Q: A tryptophan sits in a loop just ahead of a pair of cysteines in our target, a bacterial mycoredoxin. The binder is an antibody Fv, numbered sequentially along each chain.

Target: MIKMYTTSWCPDCVAAKTALKKKGLEFEEIDIEQTEGAAEYVMSVNGGRRSVPTLVYQGDAVSLSNFSRAKLDAYLEKHGLQGA

Starting heavy (VH) and light (VL) chains: VH: EVQLQESGPSLVKPSQTLSLTCSVTGDSVTSNSWSWIRKFPGNKLEYMGYIFISGSTLYHPSLKSRISITRDTSKNQYYLQLNSVTTEDTATYYCARSLGDYWGQGTSVTVSS VL: DIVLTQSPATLSVTPGDSVSLSCRASQSVYRYLHWYQQKSHESPRLLIKYASRLESGIPSRFSGSGSGTDFTLSINSVETEDFGMYFCQQDNKSPLTFGGGTKLEIK

The two are predicted to dock like this:
Amino acid sequence: MIKMYTTSWCPDCVAAKTALKKKGLEFEEIDIEQTEGAAEYVMSVNGGRRSVPTLVYQGDAVSLSNFSRAKLDAYLEKHGLQGA
Amino acid sequence: EVQLQESGPSLVKPSQTLSLTCSVTGDSVTSNSWSWIRKFPGNKLEYMGYIFISGSTLYHPSLKSRISITRDTSKNQYYLQLNSVTTEDTATYYCARSLGDYWGQGTSVTVSS
Amino acid sequence: DIVLTQSPATLSVTPGDSVSLSCRASQSVYRYLHWYQQKSHESPRLLIKYASRLESGIPSRFSGSGSGTDFTLSINSVETEDFGMYFCQQDNKSPLTFGGGTKLEIK
């Protein structure tokens, strides 16, 4: 299960969620402003920055801030998640 | 109720190592992240660093060469070690849960010959 | 480093007055700006998280607003227990930084 660390006001997060939904991929959303410890985790994997959206799959975290389809596609390909 | 209490020396000589303990009650030291913060004379506050739930740390860049934050789950404590202190390290030192939702009472440390 | 500039440095008021304290960031911190109160001989106390979220147990006369670079802490009808230091703090980017503080004192 992909985890996506997000905030409710973040445009890049909306874009990332929309792109995952269009690919038919399931993911768990974790709002870093509502979930205790989530913001600290995001900082710990992003060099001290609250970078959202951050995807985590099988312990591999990546920031997709300044979202682009290319960033998402590269991550999904790395993990064999985009289908053929 | 979460409570944090700092303990350690109130006087340290220049070039020595400052070692402080934060004792935690009402929460587990492994269930959250924890920070050390200090207040200089003149009311300037500085985040010194953090220990995350994973055990990894993030330090203020100006302190990175001489700071260490560690924890002991069996004693439910976490620690600050600051090497090679100077008089500029004179401050009140606080431990805090997470990024600062609970604070200890603070401990005054003077660095003086 | 993100510099937080608080103004005024000192604000003298009579209990019952309403006041606003300013915090300006040198670059955007989005909503990752928090407000602390520190009374004399006490530890800092978190009042507001994420610019506008009032912490549990904090009186409703406290409120926060702003995003990006300009933030305000407002106290509606100051009470005698409100006098002390107020600090803003950002955790958008390491190193985490505090403002220089505003002293709220009795006129």

What kind of evidence do we have?

A: Every structure and binding outcome here comes from a model, and none is measured. The starting Fv has no reliable predicted pose. Each step is compared with the parent sequence, the best design up to that point.

Q: What does heavy L99->F, in CDR-H3, do?

A: Predicted affinity rises. A pose emerges with F99 against E40 and M43 on a target helix, probably because the broad ring covers these side chains better than leucine. The mutation joins the parent sequence.

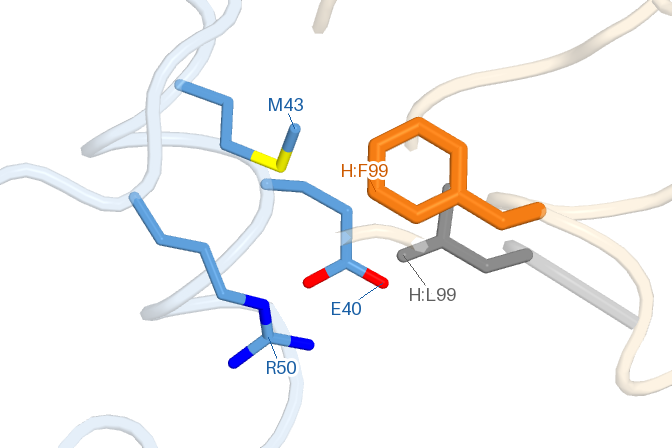
Heavy L99->F near target E40, M43 and R50, with the old side chain gray, the new one orange and target residues blue. Throughout, dashed lines are the polar contacts of just the one model drawn; only those that persist from model to model count as bonds in the text.

Q: Next is heavy N32->H, in CDR-H1.

A: It is predicted to be helpful and is kept. Asparagine only grazes target E36, whereas histidine hydrogen-bonds to it, perhaps thanks to its longer reach. Light R31 stops resting on the target's tryptophan, W9.

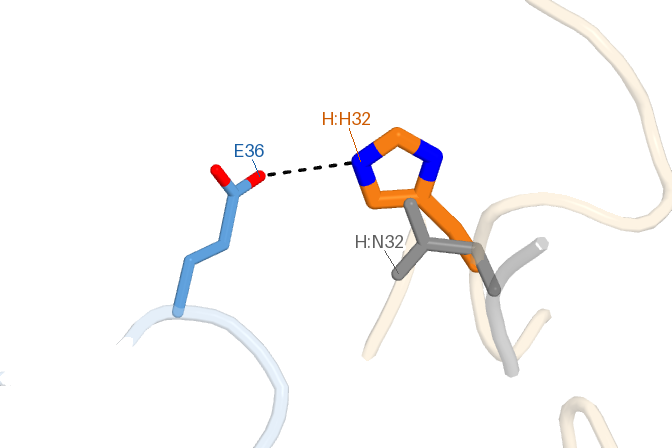
Heavy N32->H beside target E36.

Q: What about light Y30->W with light R53->G?

A: Predicted affinity falls, so the parent sequence stays. In CDR-L1, the new tryptophan fails to keep tyrosine's contact with target W9. In CDR-L2, glycine gives up arginine's hydrogen bond to the target E33 backbone. Light Y50 also loses hold of target R50. Either mutation could be responsible.

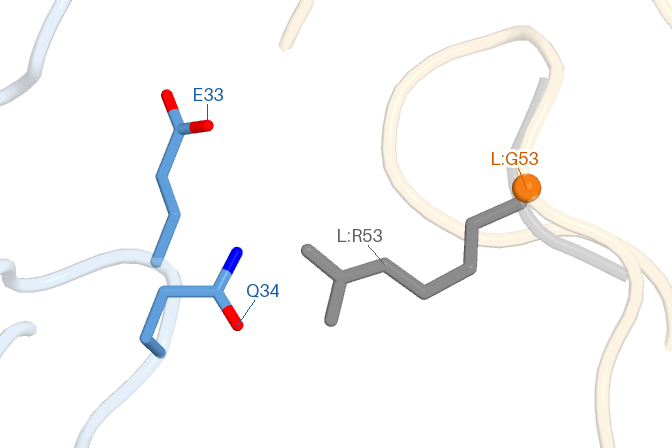
Light R53->G near target E33 and Q34.

Q: And light D91->E with light K93->L, both in CDR-L3?

A: The pair is predicted to be harmful and is dropped. Glutamate keeps the salt bridge to target R50, but the position's backbone hydrogen bond to it disappears. Leucine lies against target R49 as lysine does. The longer acid may shift the loop, though its effect is not isolated.

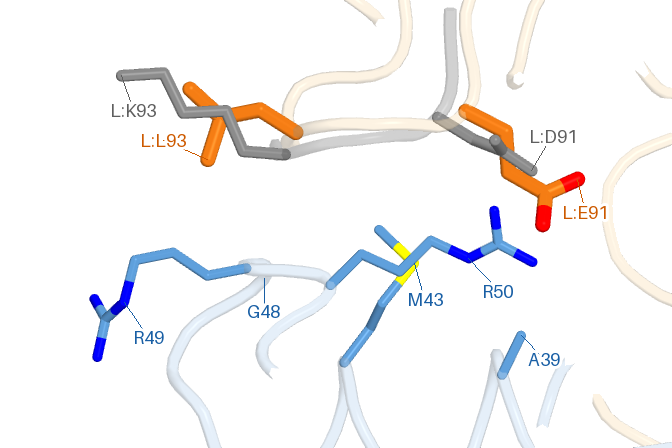
Light D91->E and K93->L near target M43, G48, R49 and R50.

Q: How do light Y30->F and light S94->R fare together?

A: Predicted affinity falls sharply, and no credible pose remains. In the parent sequence, which stands, Y30 touches target W9 and S94 nestles against target G48, hydrogen-bonded backbone to backbone. Arginine may crowd that close approach, but the missing tyrosine hydroxyl could also matter.

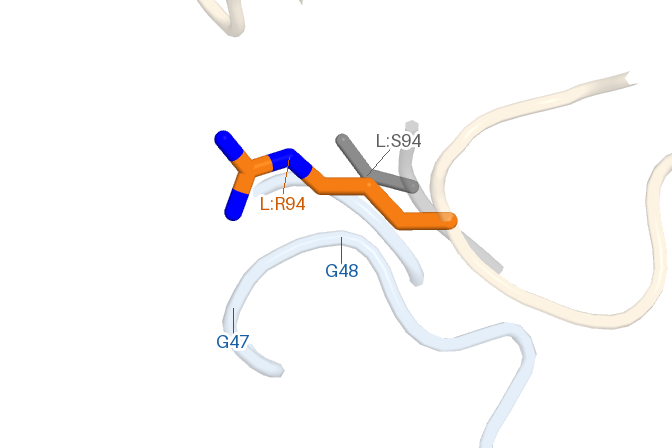
Light S94->R near target G47 and G48.

Q: What comes of light V29->I with light Y32->W, in CDR-L1?

A: Predicted affinity rises greatly, and both enter the parent sequence. Like tyrosine, W32 lies against target W9 and R50 and hydrogen-bonds to E33, although its packing on E33 goes, as does that of light Y50 on target R50. The larger ring may fit better between the target's tryptophan and arginine. Neither residue at light 29 touches the target steadily, but isoleucine could help by shaping the loop.

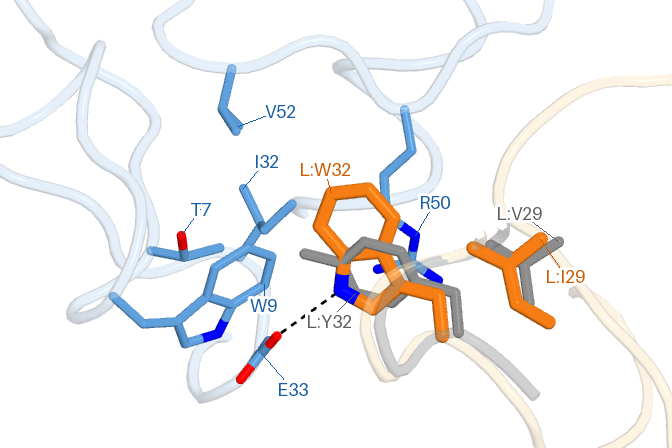
Light Y32->W and V29->I near target W9, I32, E33 and R50.

Q: Take heavy H32->W with light Y30->N.

A: This step is predicted to be harmful and is discarded. Tryptophan replaces the hydrogen bond to target E36 with packing, and heavy R97 loses its salt bridge to E36, while heavy D101 is no longer near that like charge. Light N30 still touches target W9. The lost bridge may count, but the blame cannot be divided.

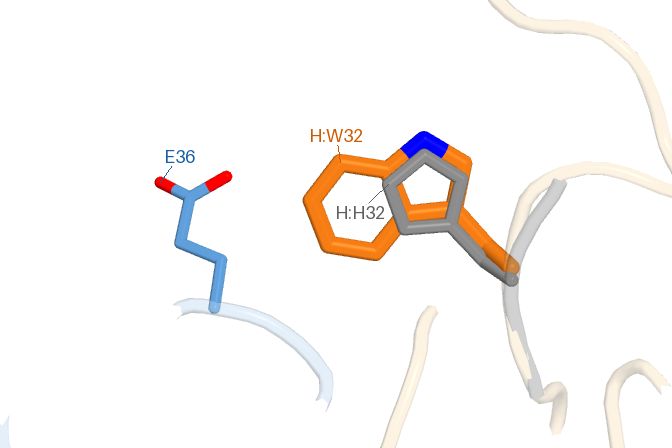
Heavy H32->W beside target E36.

Q: What happens with the reversion heavy F99->L?

A: Predicted affinity falls, so F99 stays. Leucine reaches target E40 but not M43. Heavy H32 loses its bond to E36 and heavy S33 its contact with E40, although light Y50 settles against target R50 again. The ring seems to help seat neighboring heavy residues too.

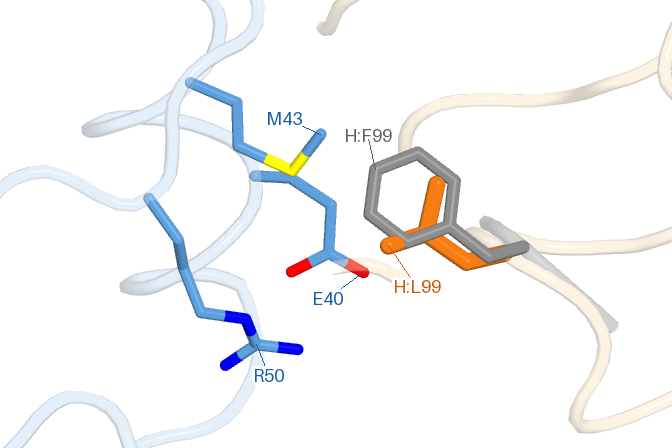
Heavy F99->L near target E40, M43 and R50.

Q: And light D91->Y?

A: It is predicted to be very harmful and is rejected. The model cannot place the Fv with confidence. Aspartate holds target R50 by a salt bridge and a backbone hydrogen bond, and a bulky, neutral ring is probably a poor substitute.

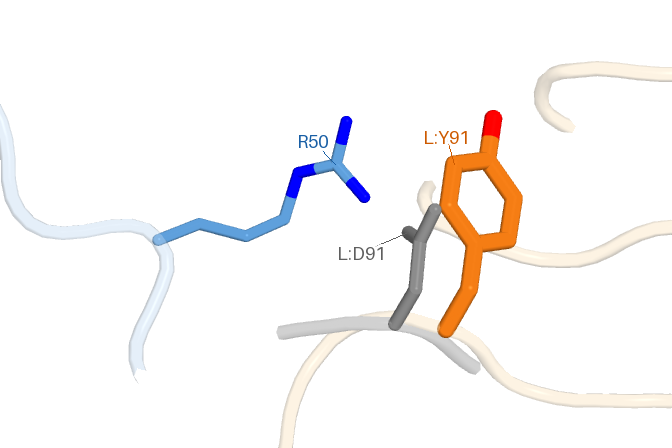
Light D91->Y beside target R50.

Q: How about heavy H32->Y?

A: The mutation is predicted to be harmless but brings no clear gain, so histidine remains. Tyrosine rests against target E36 without the hydrogen bond, suggesting that packing can stand in for that bond.

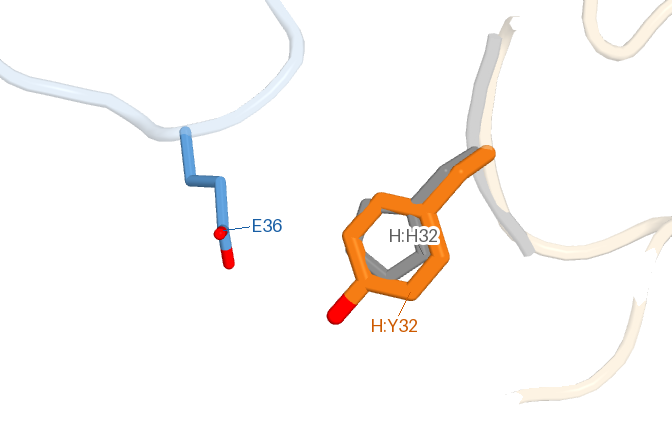
Heavy H32->Y beside target E36.

Q: What does light W32->R do?

A: Predicted affinity falls steeply, and W32 is retained. Arginine still lies against target W9 and R50 and hydrogen-bonds to the R50 backbone, while light Y50 regains packing there. But the bond to target E33 goes, as does the backbone bond from light D91 to R50. Placing a positive charge beside R50 is probably costly.

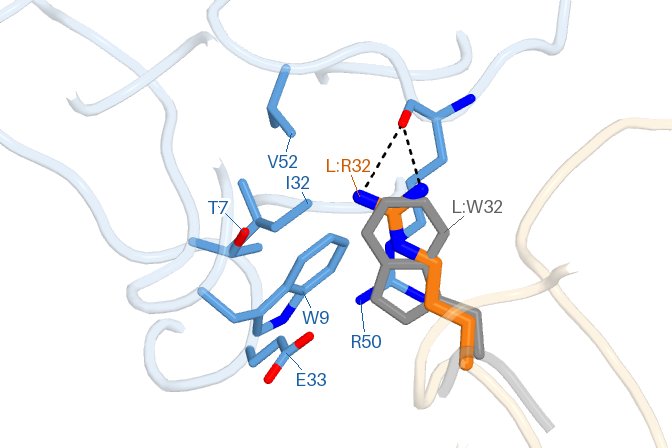
Light W32->R near target W9, I32, E33 and R50.

Q: Consider heavy F99->Y with light R31->N.

A: Together they are predicted to be very harmful, leaving no dependable pose, and neither is kept. Tyrosine adds a hydroxyl to the ring that covers target E40 and M43. Asparagine cannot make the salt bridge that R31 forms with target E33. Either could explain the result.

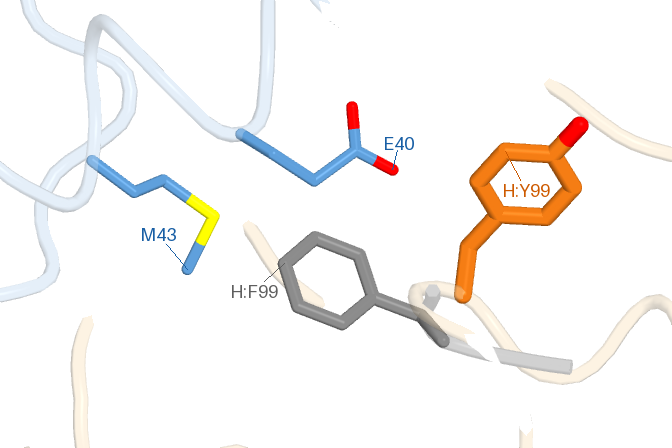
Heavy F99->Y near target E40 and M43.

Q: What of heavy S33->K with light Y50->F?

A: Predicted affinity falls a long way and the pose becomes uncertain, so the parent sequence holds. Lysine might seem suited to target E40, but may not fit where the small serine touches it. Light Y50 lies against target E33 and hydrogen-bonds to target R50, and phenylalanine lacks its hydroxyl. The effects cannot be separated.

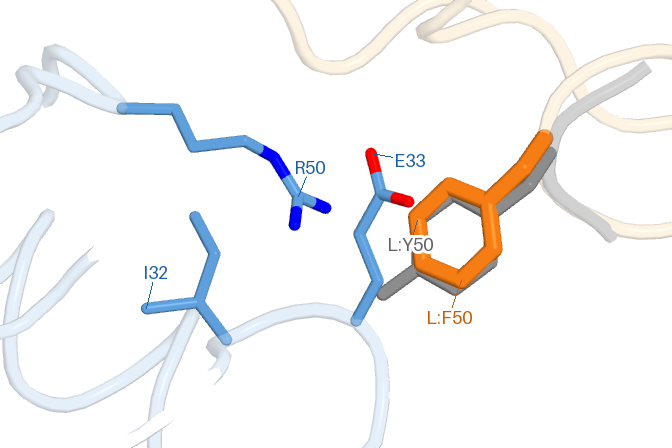
Light Y50->F, with the variant laid onto the earlier design's pose, near target I32, E33 and R50.

Q: And light R31->I?

A: A large fall in predicted affinity rules it out. Isoleucine touches target W9 but forfeits the salt bridge to E33. Hydrogen bonds from heavy H32 to target E36 and from light Y50 to target R50 vanish too. The charge pair seems worth more than the nonpolar contact.

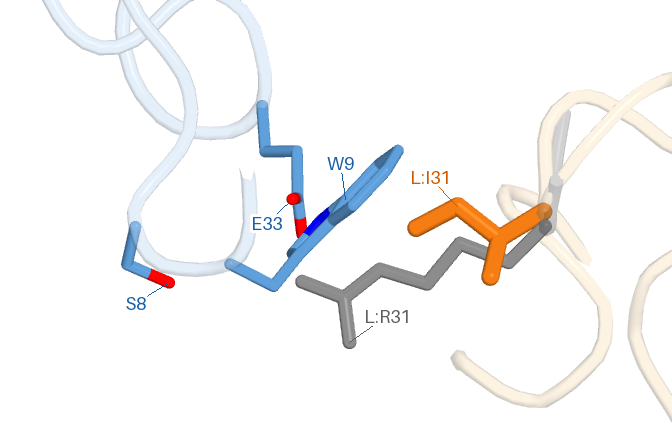
Light R31->I near target S8, W9 and E33.

Q: What does light D91->N give?

A: It is predicted to be very harmful, so aspartate stays. Asparagine keeps the backbone bond to target R50, packs against it and forms a further hydrogen bond, but cannot make a salt bridge. Since the shapes are so similar, the negative charge is probably what is missed.

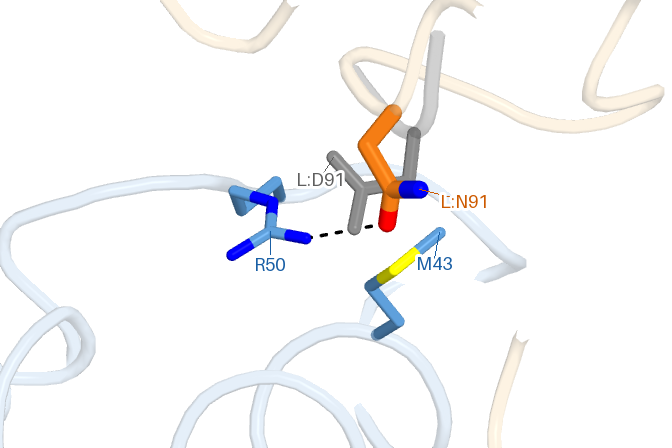
Light D91->N near target M43 and R50.

Q: How does heavy F52->L, in CDR-H2, turn out?

A: Predicted affinity falls markedly, and F52 is kept. The ring rests on target S44, whereas leucine touches E40 and leaves S44 to heavy L58. Heavy H32 gains packing on E36 and heavy S33 a hydrogen bond to E40. However, heavy R97 loses its bridge to E36, heavy S98 its bond to E40, and light Y50 its bond to target R50. The ring may keep the whole interface aligned.

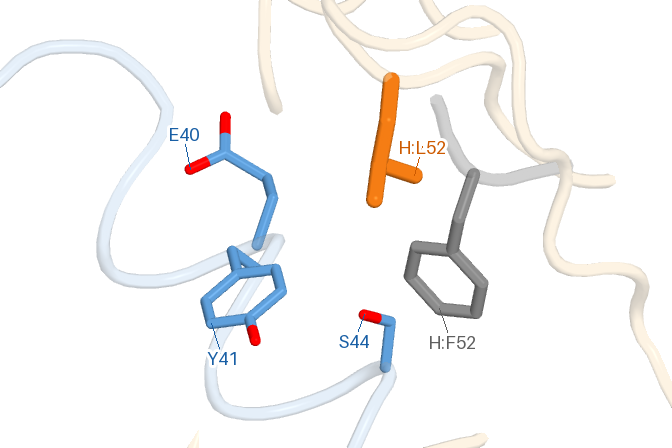
Heavy F52->L near target E40, Y41 and S44.

Q: And heavy F99->P?

A: This is predicted to be very harmful and is not adopted. Proline hardly reaches target E40 and misses M43, and a new contact between light W32 and target I32 does not compensate. It is probably too small, and may also distort CDR-H3.

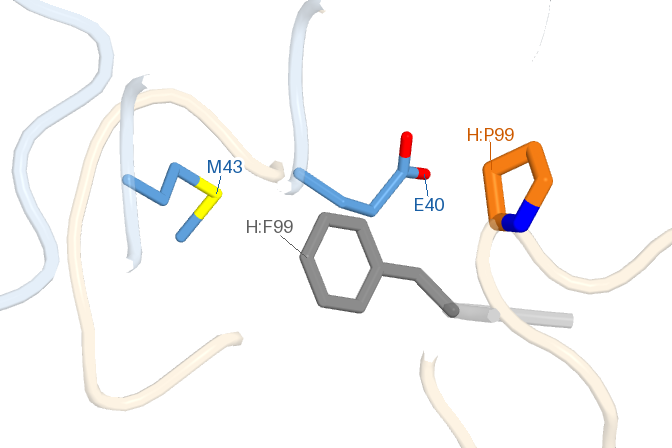
Heavy F99->P near target E40 and M43.

Q: What about light Y50->I with light N92->Y?

A: Predicted affinity falls heavily, with no trustworthy pose, and both are dropped. Isoleucine removes the ring against target E33 and the hydroxyl available to target R50. N92 bonds to R50 backbone to backbone, an arrangement that tyrosine might disturb. Which matters more is unresolved.

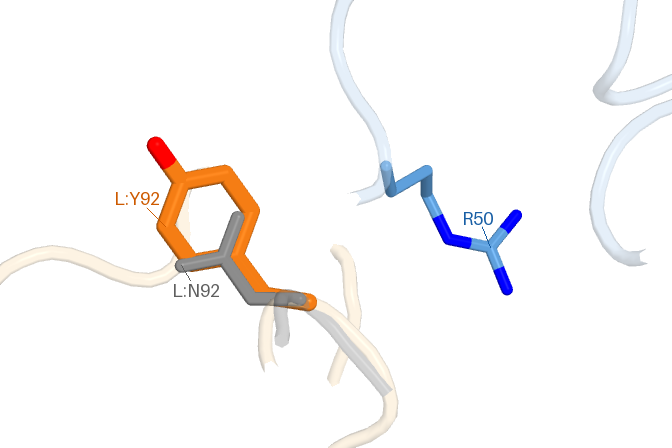
Light N92->Y beside target R50.

Q: Which design is best overall?

A: The one carrying heavy L99->F and N32->H with light V29->I and Y32->W. Its predicted affinity rises far above that of the start, and its interface is modelled with confidence.

Final sequences: VH: EVQLQESGPSLVKPSQTLSLTCSVTGDSVTSHSWSWIRKFPGNKLEYMGYIFISGSTLYHPSLKSRISITRDTSKNQYYLQLNSVTTEDTATYYCARSFGDYWGQGTSVTVSS VL: DIVLTQSPATLSVTPGDSVSLSCRASQSIYRWLHWYQQKSHESPRLLIKYASRLESGIPSRFSGSGSGTDFTLSINSVETEDFGMYFCQQDNKSPLTFGGGTKLEIK

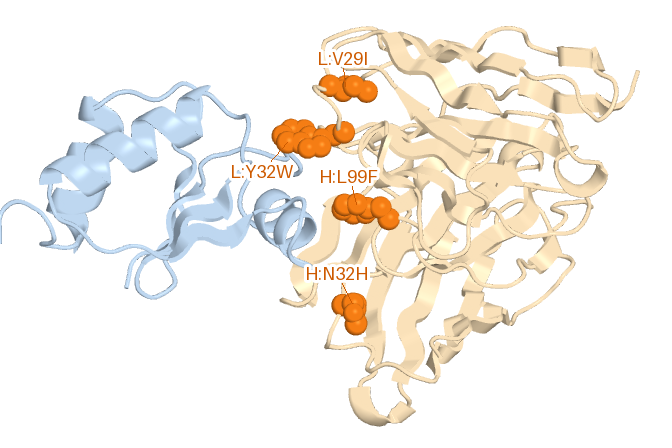
The final complex, with the target pale blue, the binder pale orange and side chains that differ from the start as orange spheres.

Q: What does this target want from a binder?

A: Around target R50, the predictions favor aspartate at light 91 and a large aromatic at light 32, which also meets W9, with tryptophan alongside light I29 doing best. Target E33 is served by a positive charge at light R31 and by hydrogen bonds from light W32 and R53. Light Y30, Y50, N92 and S94 seem worth keeping, though they are only changed in pairs.

On the target helix, the predictions favor phenylalanine at heavy 99, covering E40 and M43, and at heavy 52, against S44. Nearby, target E36 pairs with heavy R97 and accepts histidine or tyrosine at heavy 32.

They argue against shrinking either phenylalanine, removing the charge at light 31 or 91, and putting a positive side chain at light 32, beside target R50.